Scientist: The target is the PH domain of rat G protein-coupled receptor kinase 3: DCIMHGYMLKLGNPFLTQWQRRYFYLFPNRLEWRGEGESRQNLLTMEQIMSVEETQIKDRKCILLRVKGGKQFVLQCESDPEFAQWLKELTCTFN

The starting antibody Fv, numbered sequentially along each chain, is: VH: QVQLVQSGAEVKKPGASVKVSCKASGYLDILSKFEWVRQAPRQGLEWMGEIAYDKGTARLNQKFKDRVTMTRDTSTSTVYMELSSLRSEDTAVYYCARYSPLDPNAYWGQGTLVTVSS VL: DIVMTQTPLSLSVTPGQPASISCRSSQSLDSGYEPDELYWYLHKPGQPPQLLIYEASNRFSGVPDRFSGSGSGTDFTLKISRVEAEDVGVYYCMQSLEDPKTFGGGTKVEIK

Predicted complex (target, then binder):
Amino acid sequence: DCIMHGYMLKLGNPFLTQWQRRYFYLFPNRLEWRGEGESRQNLLTMEQIMSVEETQIKDRKCILLRVKGGKQFVLQCESDPEFAQWLKELTCTFN
Amino acid sequence: QVQLVQSGAEVKKPGASVKVSCKASGYLDILSKFEWVRQAPRQGLEWMGEIAYDKGTARLNQKFKDRVTMTRDTSTSTVYMELSSLRSEDTAVYYCARYSPLDPNAYWGQGTLVTVSS
Amino acid sequence: DIVMTQTPLSLSVTPGQPASISCRSSQSLDSGYEPDELYWYLHKPGQPPQLLIYEASNRFSGVPDRFSGSGSGTDFTLKISRVEAEDVGVYYCMQSLEDPKTFGGGTKVEIK
Repeated sequence: DCIMHGYMLKLGNPFLTQWQRRYFYLFPNRLEWRGEGESRQNLLTMEQIMSVEETQIKDRKCILLRVKGGKQFVLQCESDPEFAQWLKELTCTFN
Repeated sequence: QVQLVQSGAEVKKPGASVKVSCKASGYLDILSKFEWVRQAPRQGLEWMGEIAYDKGTARLNQKFKDRVTMTRDTSTSTVYMELSSLRSEDTAVYYCARYSPLDPNAYWGQGTLVTVSS
Repeated sequence: DIVMTQTPLSLSVTPGQPASISCRSSQSLDSGYEPDELYWYLHKPGQPPQLLIYEASNRFSGVPDRFSGSGSGTDFTLKISRVEAEDVGVYYCMQSLEDPKTFGGGTKVEIK
């Protein structure tokens, strides 16, 4: 029941400004991804997501996920068509 | 580089309010958040809440219920924490801190002593 | 609220000797999407708190490598491999998984 999947760049942990390429899977109830070489998948439930927003960081369009507890996920897509699709699907799914 | 300068010490009577300011110099990115933490005499650290600088939305420690308000003024790069209905146990040093995932440094204000006494 | 329990309440350490501080949370700090939401701070009187370790095991910028954090889930440890005079102060763990963010009760470290 995967809605969408593909690579996105994820901004790294809160004290390091590194973009990390991750493969994401969007399901009706969650977003999953795996870091390079990791066997464990990370996941963020749709219930944990408070908003899906478009923003711009250093002239690059990014998707900003605001998460319960004040956490923020910043995602950058590899192309404008992928950005539009990811923004649309994430927005529809978390609602 | 960001520097945080807080307003000066205050002495208040029970039942009054205090509004502590925290002025930032330097660039504040869109993901900047400001935390407020206090320490009463001979006590540990206590989180009061957090305000997102870009939208001005706050998450507050429910312990304070409606007594605490956090706001910001982007024209002066200043955030505020206001605590109302003051009690003697609110005597503490109040600290602001700013962090952002886009900035590897943590920045803290110098602290503001608020003394509540009759 | 997540309760953070630190032990010991104080440590008296001979200069150059190791110190170890334990922090236990009342529930798991695993967010499912990032490393455990556990932070270590050092607070010296008259100064603001300073961040030492974020997300359980990562040293913050400028923190000497004699500081290390470890643990996961509910049990976390801060170690100082060789305590120096500048390390004196009160150490706090803090969780940021759920609001309100909560600190442990603190561990006072002194030189004997």

Colleague: All structures and changes in binding here are predicted rather than measured.

Scientist: What do VH I30H and VH L31T do?

Colleague: The candidate is predicted to bind worse than the start. In CDR-H1, Ile30 only grazes target Thr55, while Leu31 rests against target Leu64. The mutant cannot be placed reliably. Small, polar threonine may be a poor partner for Leu64, but either mutation could be responsible.

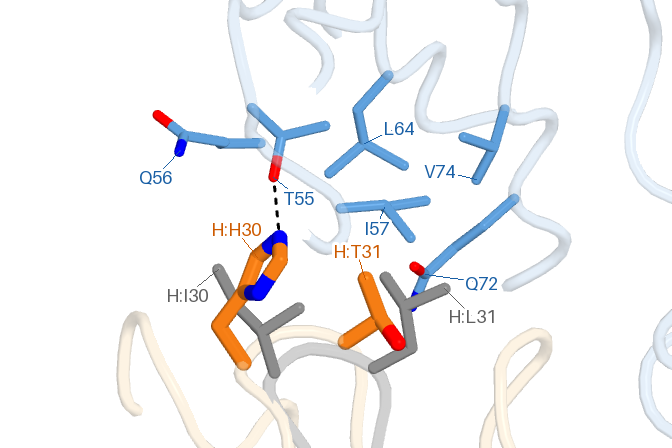
VH I30H and L31T near target Thr55 and Leu64, with old side chains gray, new ones orange and target residues blue. These views use one predicted model apiece and draw its polar contacts as dashes; the text counts only contacts that most of the models share.

Scientist: What about VH D54S?

Colleague: Predicted affinity decreases. Asp54 in CDR-H2 forms a salt bridge with target Arg66. The new geometry is uncertain, but neutral serine cannot supply that charge pairing, which is the likely cost.

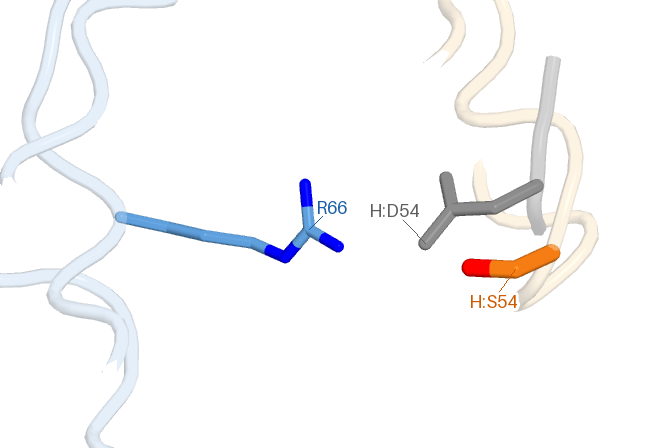
VH D54S beside target Arg66.

Scientist: And VH R59G with VL Y33L?

Colleague: The pair is expected to hurt. VH Arg59 lies against target Gly69 and Gly70, hydrogen bonding to the Gly69 backbone. VL Tyr33, in CDR-L1, nestles among target Trp33, Leu44, Lys71 and Phe73. No dependable structure emerges, though removing one side chain and shrinking the other could weaken both patches.

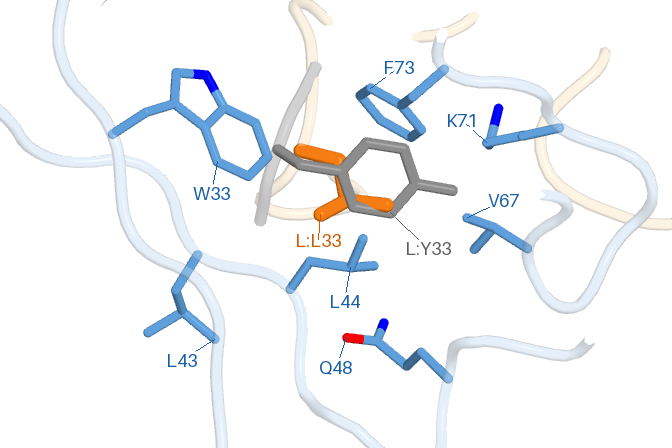
VL Y33L among target Trp33, Leu44, Lys71 and Phe73.

Scientist: How do VL G32L and VL E37T fare?

Colleague: Their predicted effect is negative. In CDR-L1, Gly32 makes a backbone-to-backbone hydrogen bond with target Leu43, and Glu37 forms a salt bridge with target Lys71. Leucine may strain the loop, and threonine removes the charge, but the new contacts are unresolved.

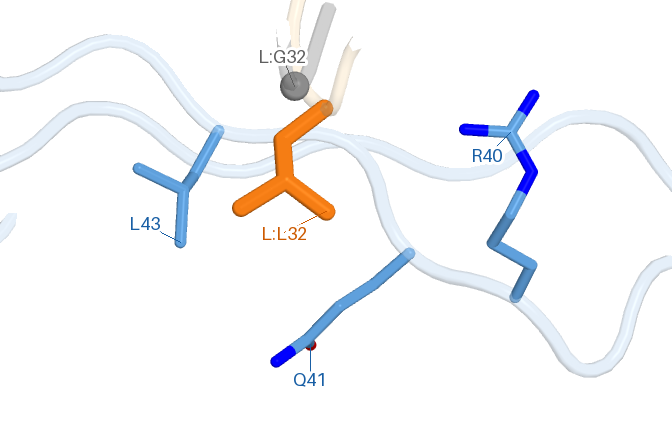
VL G32L near target Arg40, Gln41 and Leu43.

Scientist: Suppose VL Y33Q comes with VL S96L?

Colleague: That is predicted to destabilize the complex. Glutamine lacks the ring that VL Tyr33 sets against the target's hydrophobic patch, and leucine lacks the hydroxyl with which CDR-L3 Ser96 hydrogen bonds to target Lys71. Either loss might matter, and there is no trustworthy model of the mutant.

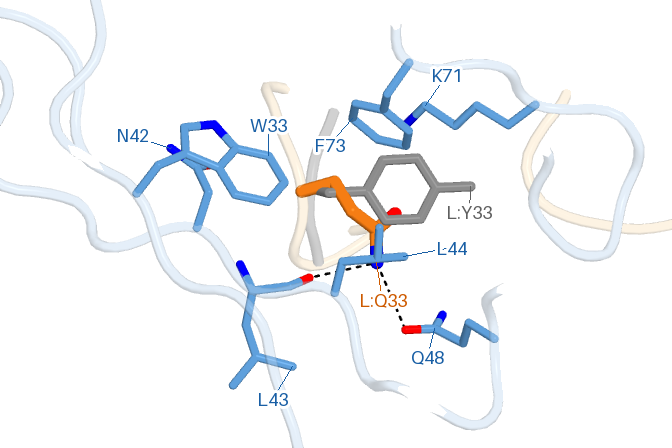
VL Y33Q near target Trp33, Leu44 and Phe73.

Scientist: What does VH L31Q do alone?

Colleague: It is predicted to bind worse. Where the glutamine settles is unclear, but this isolates VH position 31 and suggests that a polar amide is a poor substitute for leucine against target Leu64.

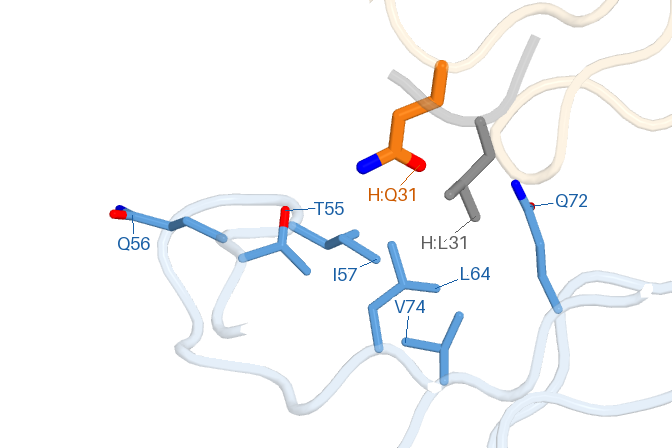
VH L31Q laid onto the earlier design's pose, near target Ile57, Leu64 and Val74.

Scientist: And VL Y33F plus VL Y54L?

Colleague: Predicted affinity is about unchanged, so neither is kept. VL Phe33 retains the tyrosine's partners and adds target Gln48, suggesting that the ring matters more than the hydroxyl. In the VL framework, Leu54 still meets target Phe15 and also reaches Asn13. Elsewhere, VL Asp30 loses its salt bridge to target Arg40.

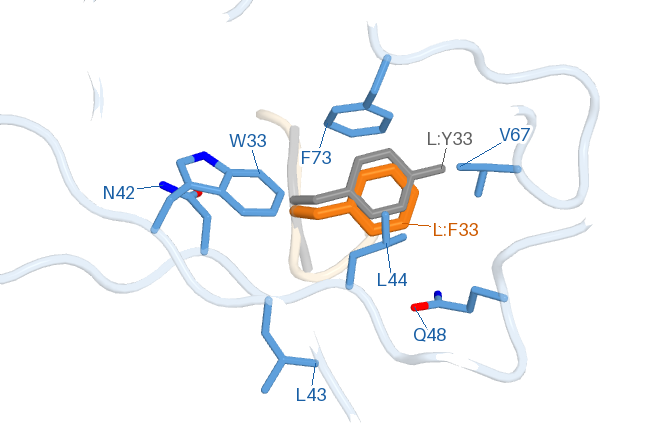
VL Y33F among target Trp33, Leu44, Gln48 and Phe73.

Scientist: What happens with VH I30T and VH R59T?

Colleague: The predicted effect is negative, leaving the start as the best design so far. VH Ile30 has little contact to lose, whereas threonine may be too short to replace VH Arg59 at target Gly69. Without a reliable structure or separate mutations, that remains a guess.

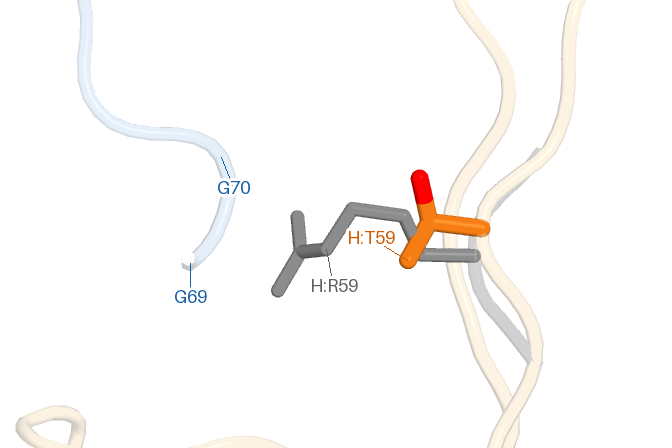
VH R59T laid onto the earlier design's pose, beside target Gly69 and Gly70.

Scientist: How about VH K33Q?

Colleague: Predicted affinity increases greatly, and this becomes the best design so far. Like the lysine, this CDR-H1 glutamine hydrogen bonds to the backbone of target Gly70 and leans on Gln72, but it also hydrogen bonds to Gln72. VH Leu31 gains packing and a backbone hydrogen bond with that same residue, and VH Pro104 meets target Phe15, although VH Arg59 leaves Gly70. An amide can both donate and accept hydrogen bonds, which probably helps seat the loop.

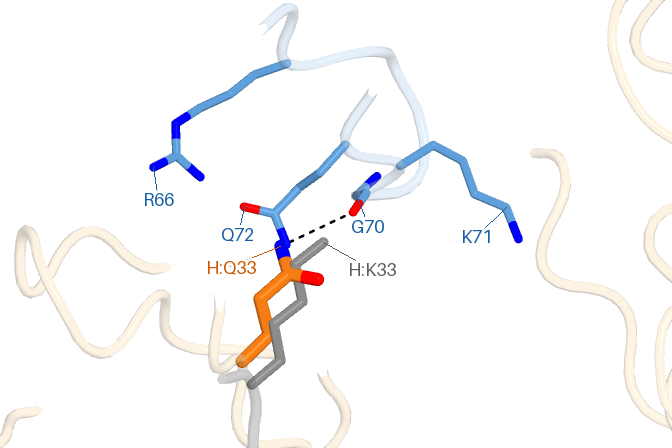
VH K33Q with target Arg66, Gly70, Lys71 and Gln72.

Scientist: From there, what do VH Q33Y and VL E34L do?

Colleague: They are expected to hurt badly. Bulky tyrosine replaces the amide that bonds to target Gly70 and Gln72, while leucine cannot keep the salt bridge from VL Glu34 to target Lys71. The resulting arrangement is uncertain, and the two effects cannot be separated.

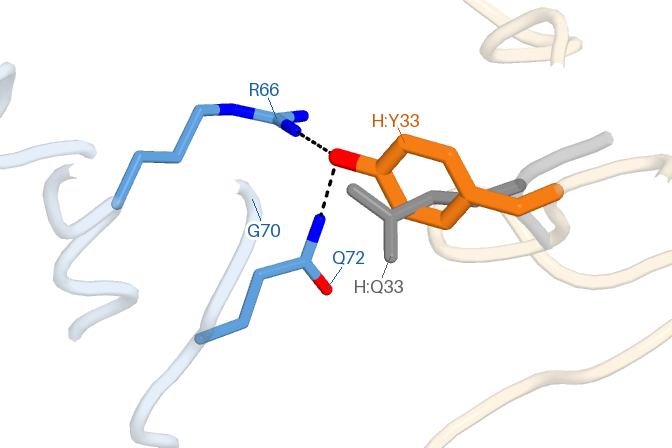
VH Q33Y near target Arg66, Gly70 and Gln72.

Scientist: And VL G32S with VL D99N?

Colleague: This candidate is predicted to bind far worse, with no convincing placement on the target. Asp99 in CDR-L3 only brushes target Gly69, whereas VL Gly32 bonds to the backbone of target Leu43. Both candidates replacing this glycine fare poorly, so its backbone freedom may matter, though each carries another mutation.

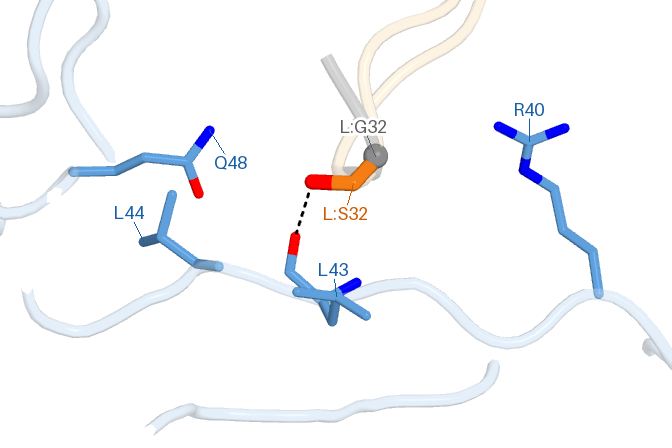
VL G32S near target Arg40, Leu43, Leu44 and Gln48.

Scientist: What about VH P101L and VL E34G?

Colleague: Together they are predicted to stabilize the complex, and both carry forward. In CDR-H3, Leu101 keeps the proline's contacts with target Leu11 and Gln72, adds Gly12 and makes a backbone hydrogen bond to Thr17. VL Gly34 gives up the salt bridge to target Lys71 and merely skims Asn42, and VL Tyr39 loses its hydrogen bond to Lys71. However, VL Tyr33 gains packing on Lys71 and a backbone bond with target Leu43, while VH Leu31 reaches target Val74. Broader packing and a more pliable CDR-L1 could each contribute.

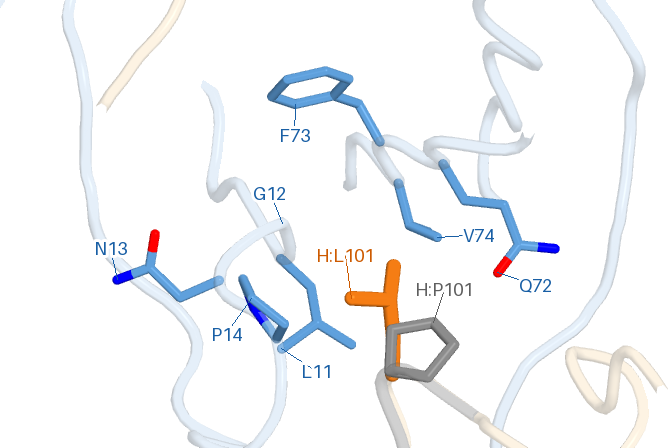
VH P101L near target Leu11, Gly12 and Gln72.

Scientist: What does VL S31D do to that design?

Colleague: Predicted affinity decreases sharply. This CDR-L1 position keeps its backbone hydrogen bond to target Gln48, but VL Tyr33 loses its backbone bond with target Leu43, and VH Leu31 leaves target Val74. The added charge might disturb an already acidic loop, though the local contacts do not explain so large a drop.

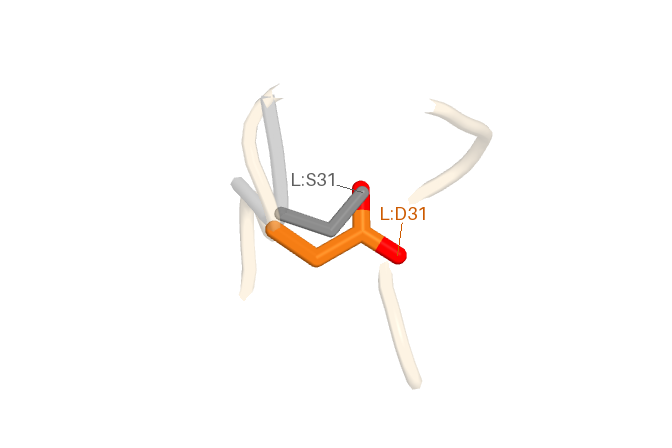
VL S31D, with no target residue close enough to be drawn.

Scientist: And VL S31P with VL K101H?

Colleague: The predicted effect is positive, and both join the best design so far. VL Pro31 preserves the backbone bond to target Gln48 and may stiffen the loop. In CDR-L3, Lys101 hardly reaches target Gly69, whereas histidine lies against it and hydrogen bonds to its backbone. Either could account for the gain, which comes despite VL Glu37 losing its salt bridge to target Lys71.

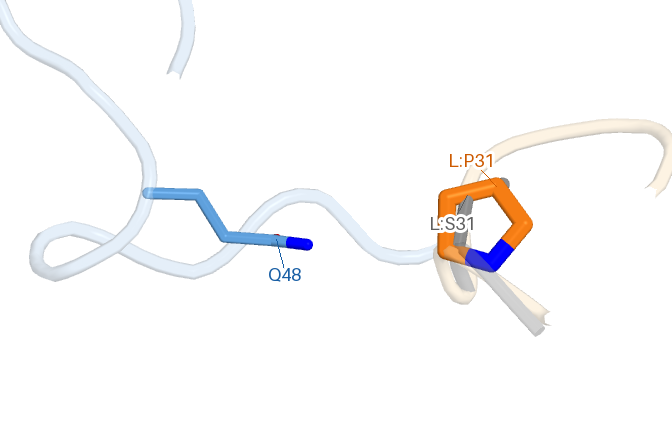
VL S31P beside target Gln48.

Scientist: How does VL S96Q fare?

Colleague: It is predicted to bind about equally well and is not kept. By now VL Ser96 only grazes target Lys68 and Gly69, and glutamine just brushes Gly69. VH Leu102 gains contact with target Leu11 while VH Gln33 loses its bond to target Gly70, perhaps an even trade.

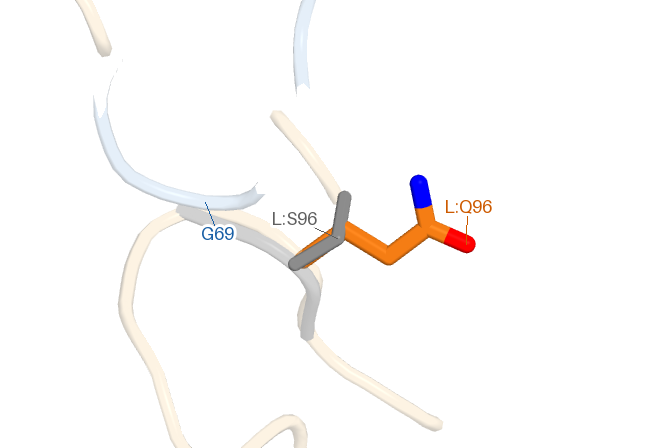
VL S96Q near target Gly69.

Scientist: What about VH L31F with VL E37D?

Colleague: The pair is expected to hurt. VH Phe31 keeps target Leu64 and Val74 and adds Thr55 and Ile57, while VL Asp37 turns a marginal contact with target Lys71 into a salt bridge. Elsewhere, VH Leu101 gains target Asn13 and Pro14, and VL Glu55 bonds to Asn13, but VL Tyr54 and Glu55 leave Pro14, and VH Leu102 leaves Ile57. The larger ring may displace its neighbors, though these mixed changes give no clear explanation.

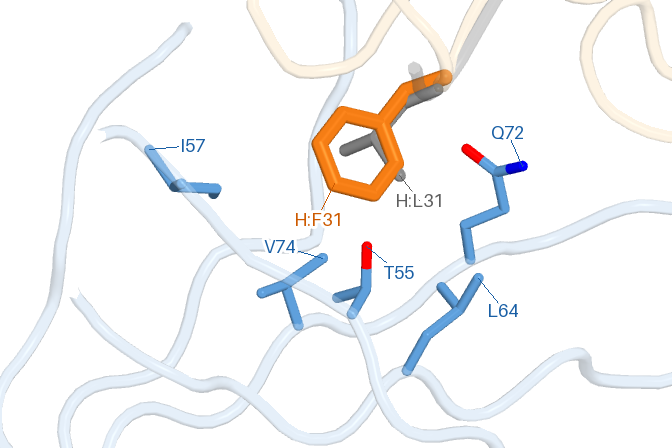
VH L31F among target Thr55, Ile57, Leu64 and Val74.

Scientist: Which design is best overall?

Colleague: The one carrying VH K33Q and P101L with VL S31P, E34G and K101H. It has a confidently modelled interface and is predicted to bind far better than the start: VH: QVQLVQSGAEVKKPGASVKVSCKASGYLDILSQFEWVRQAPRQGLEWMGEIAYDKGTARLNQKFKDRVTMTRDTSTSTVYMELSSLRSEDTAVYYCARYSLLDPNAYWGQGTLVTVSS VL: DIVMTQTPLSLSVTPGQPASISCRSSQSLDPGYGPDELYWYLHKPGQPPQLLIYEASNRFSGVPDRFSGSGSGTDFTLKISRVEAEDVGVYYCMQSLEDPHTFGGGTKVEIK

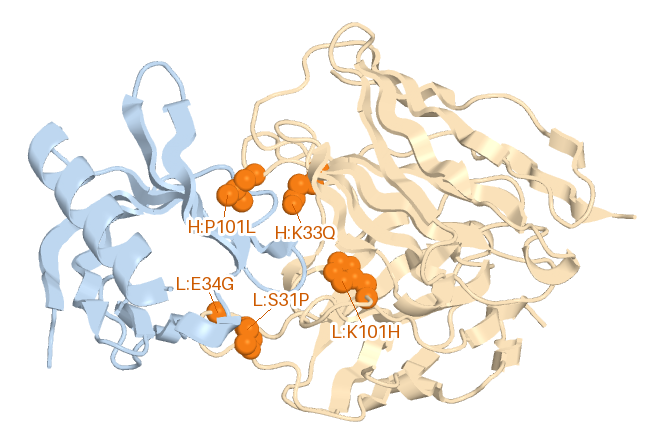
The final complex, with the target pale blue, the binder pale orange and side chains that differ from the start as orange spheres.

Scientist: So what does this target want from a binder?

Colleague: In VH, the predictions most clearly favor glutamine at 33, facing target Gly70 and Gln72. They also favor leucine at 31 against target Leu64 and Val74, and an acid at 54 for target Arg66. VH Leu101 and Leu102 cover target Leu11 and Ile57, while VH Pro104 and VL Leu51, Tyr54 and Phe60 surround target Phe15.

In VL, they favor an aromatic ring at 33 against target Trp33, Leu44 and Phe73, and probably glycine at 32 beside the target's Leu43 backbone. VL Pro31, Gly34 and His101, like VH Leu101, are supported only as members of pairs.

The predictions argue against aspartate at VL 31, polar side chains at VH 31 and losing the charge at VH 54. Paired mutations also caution against aromatic bulk at VH 31 or 33 and against giving up the ring at VL 33.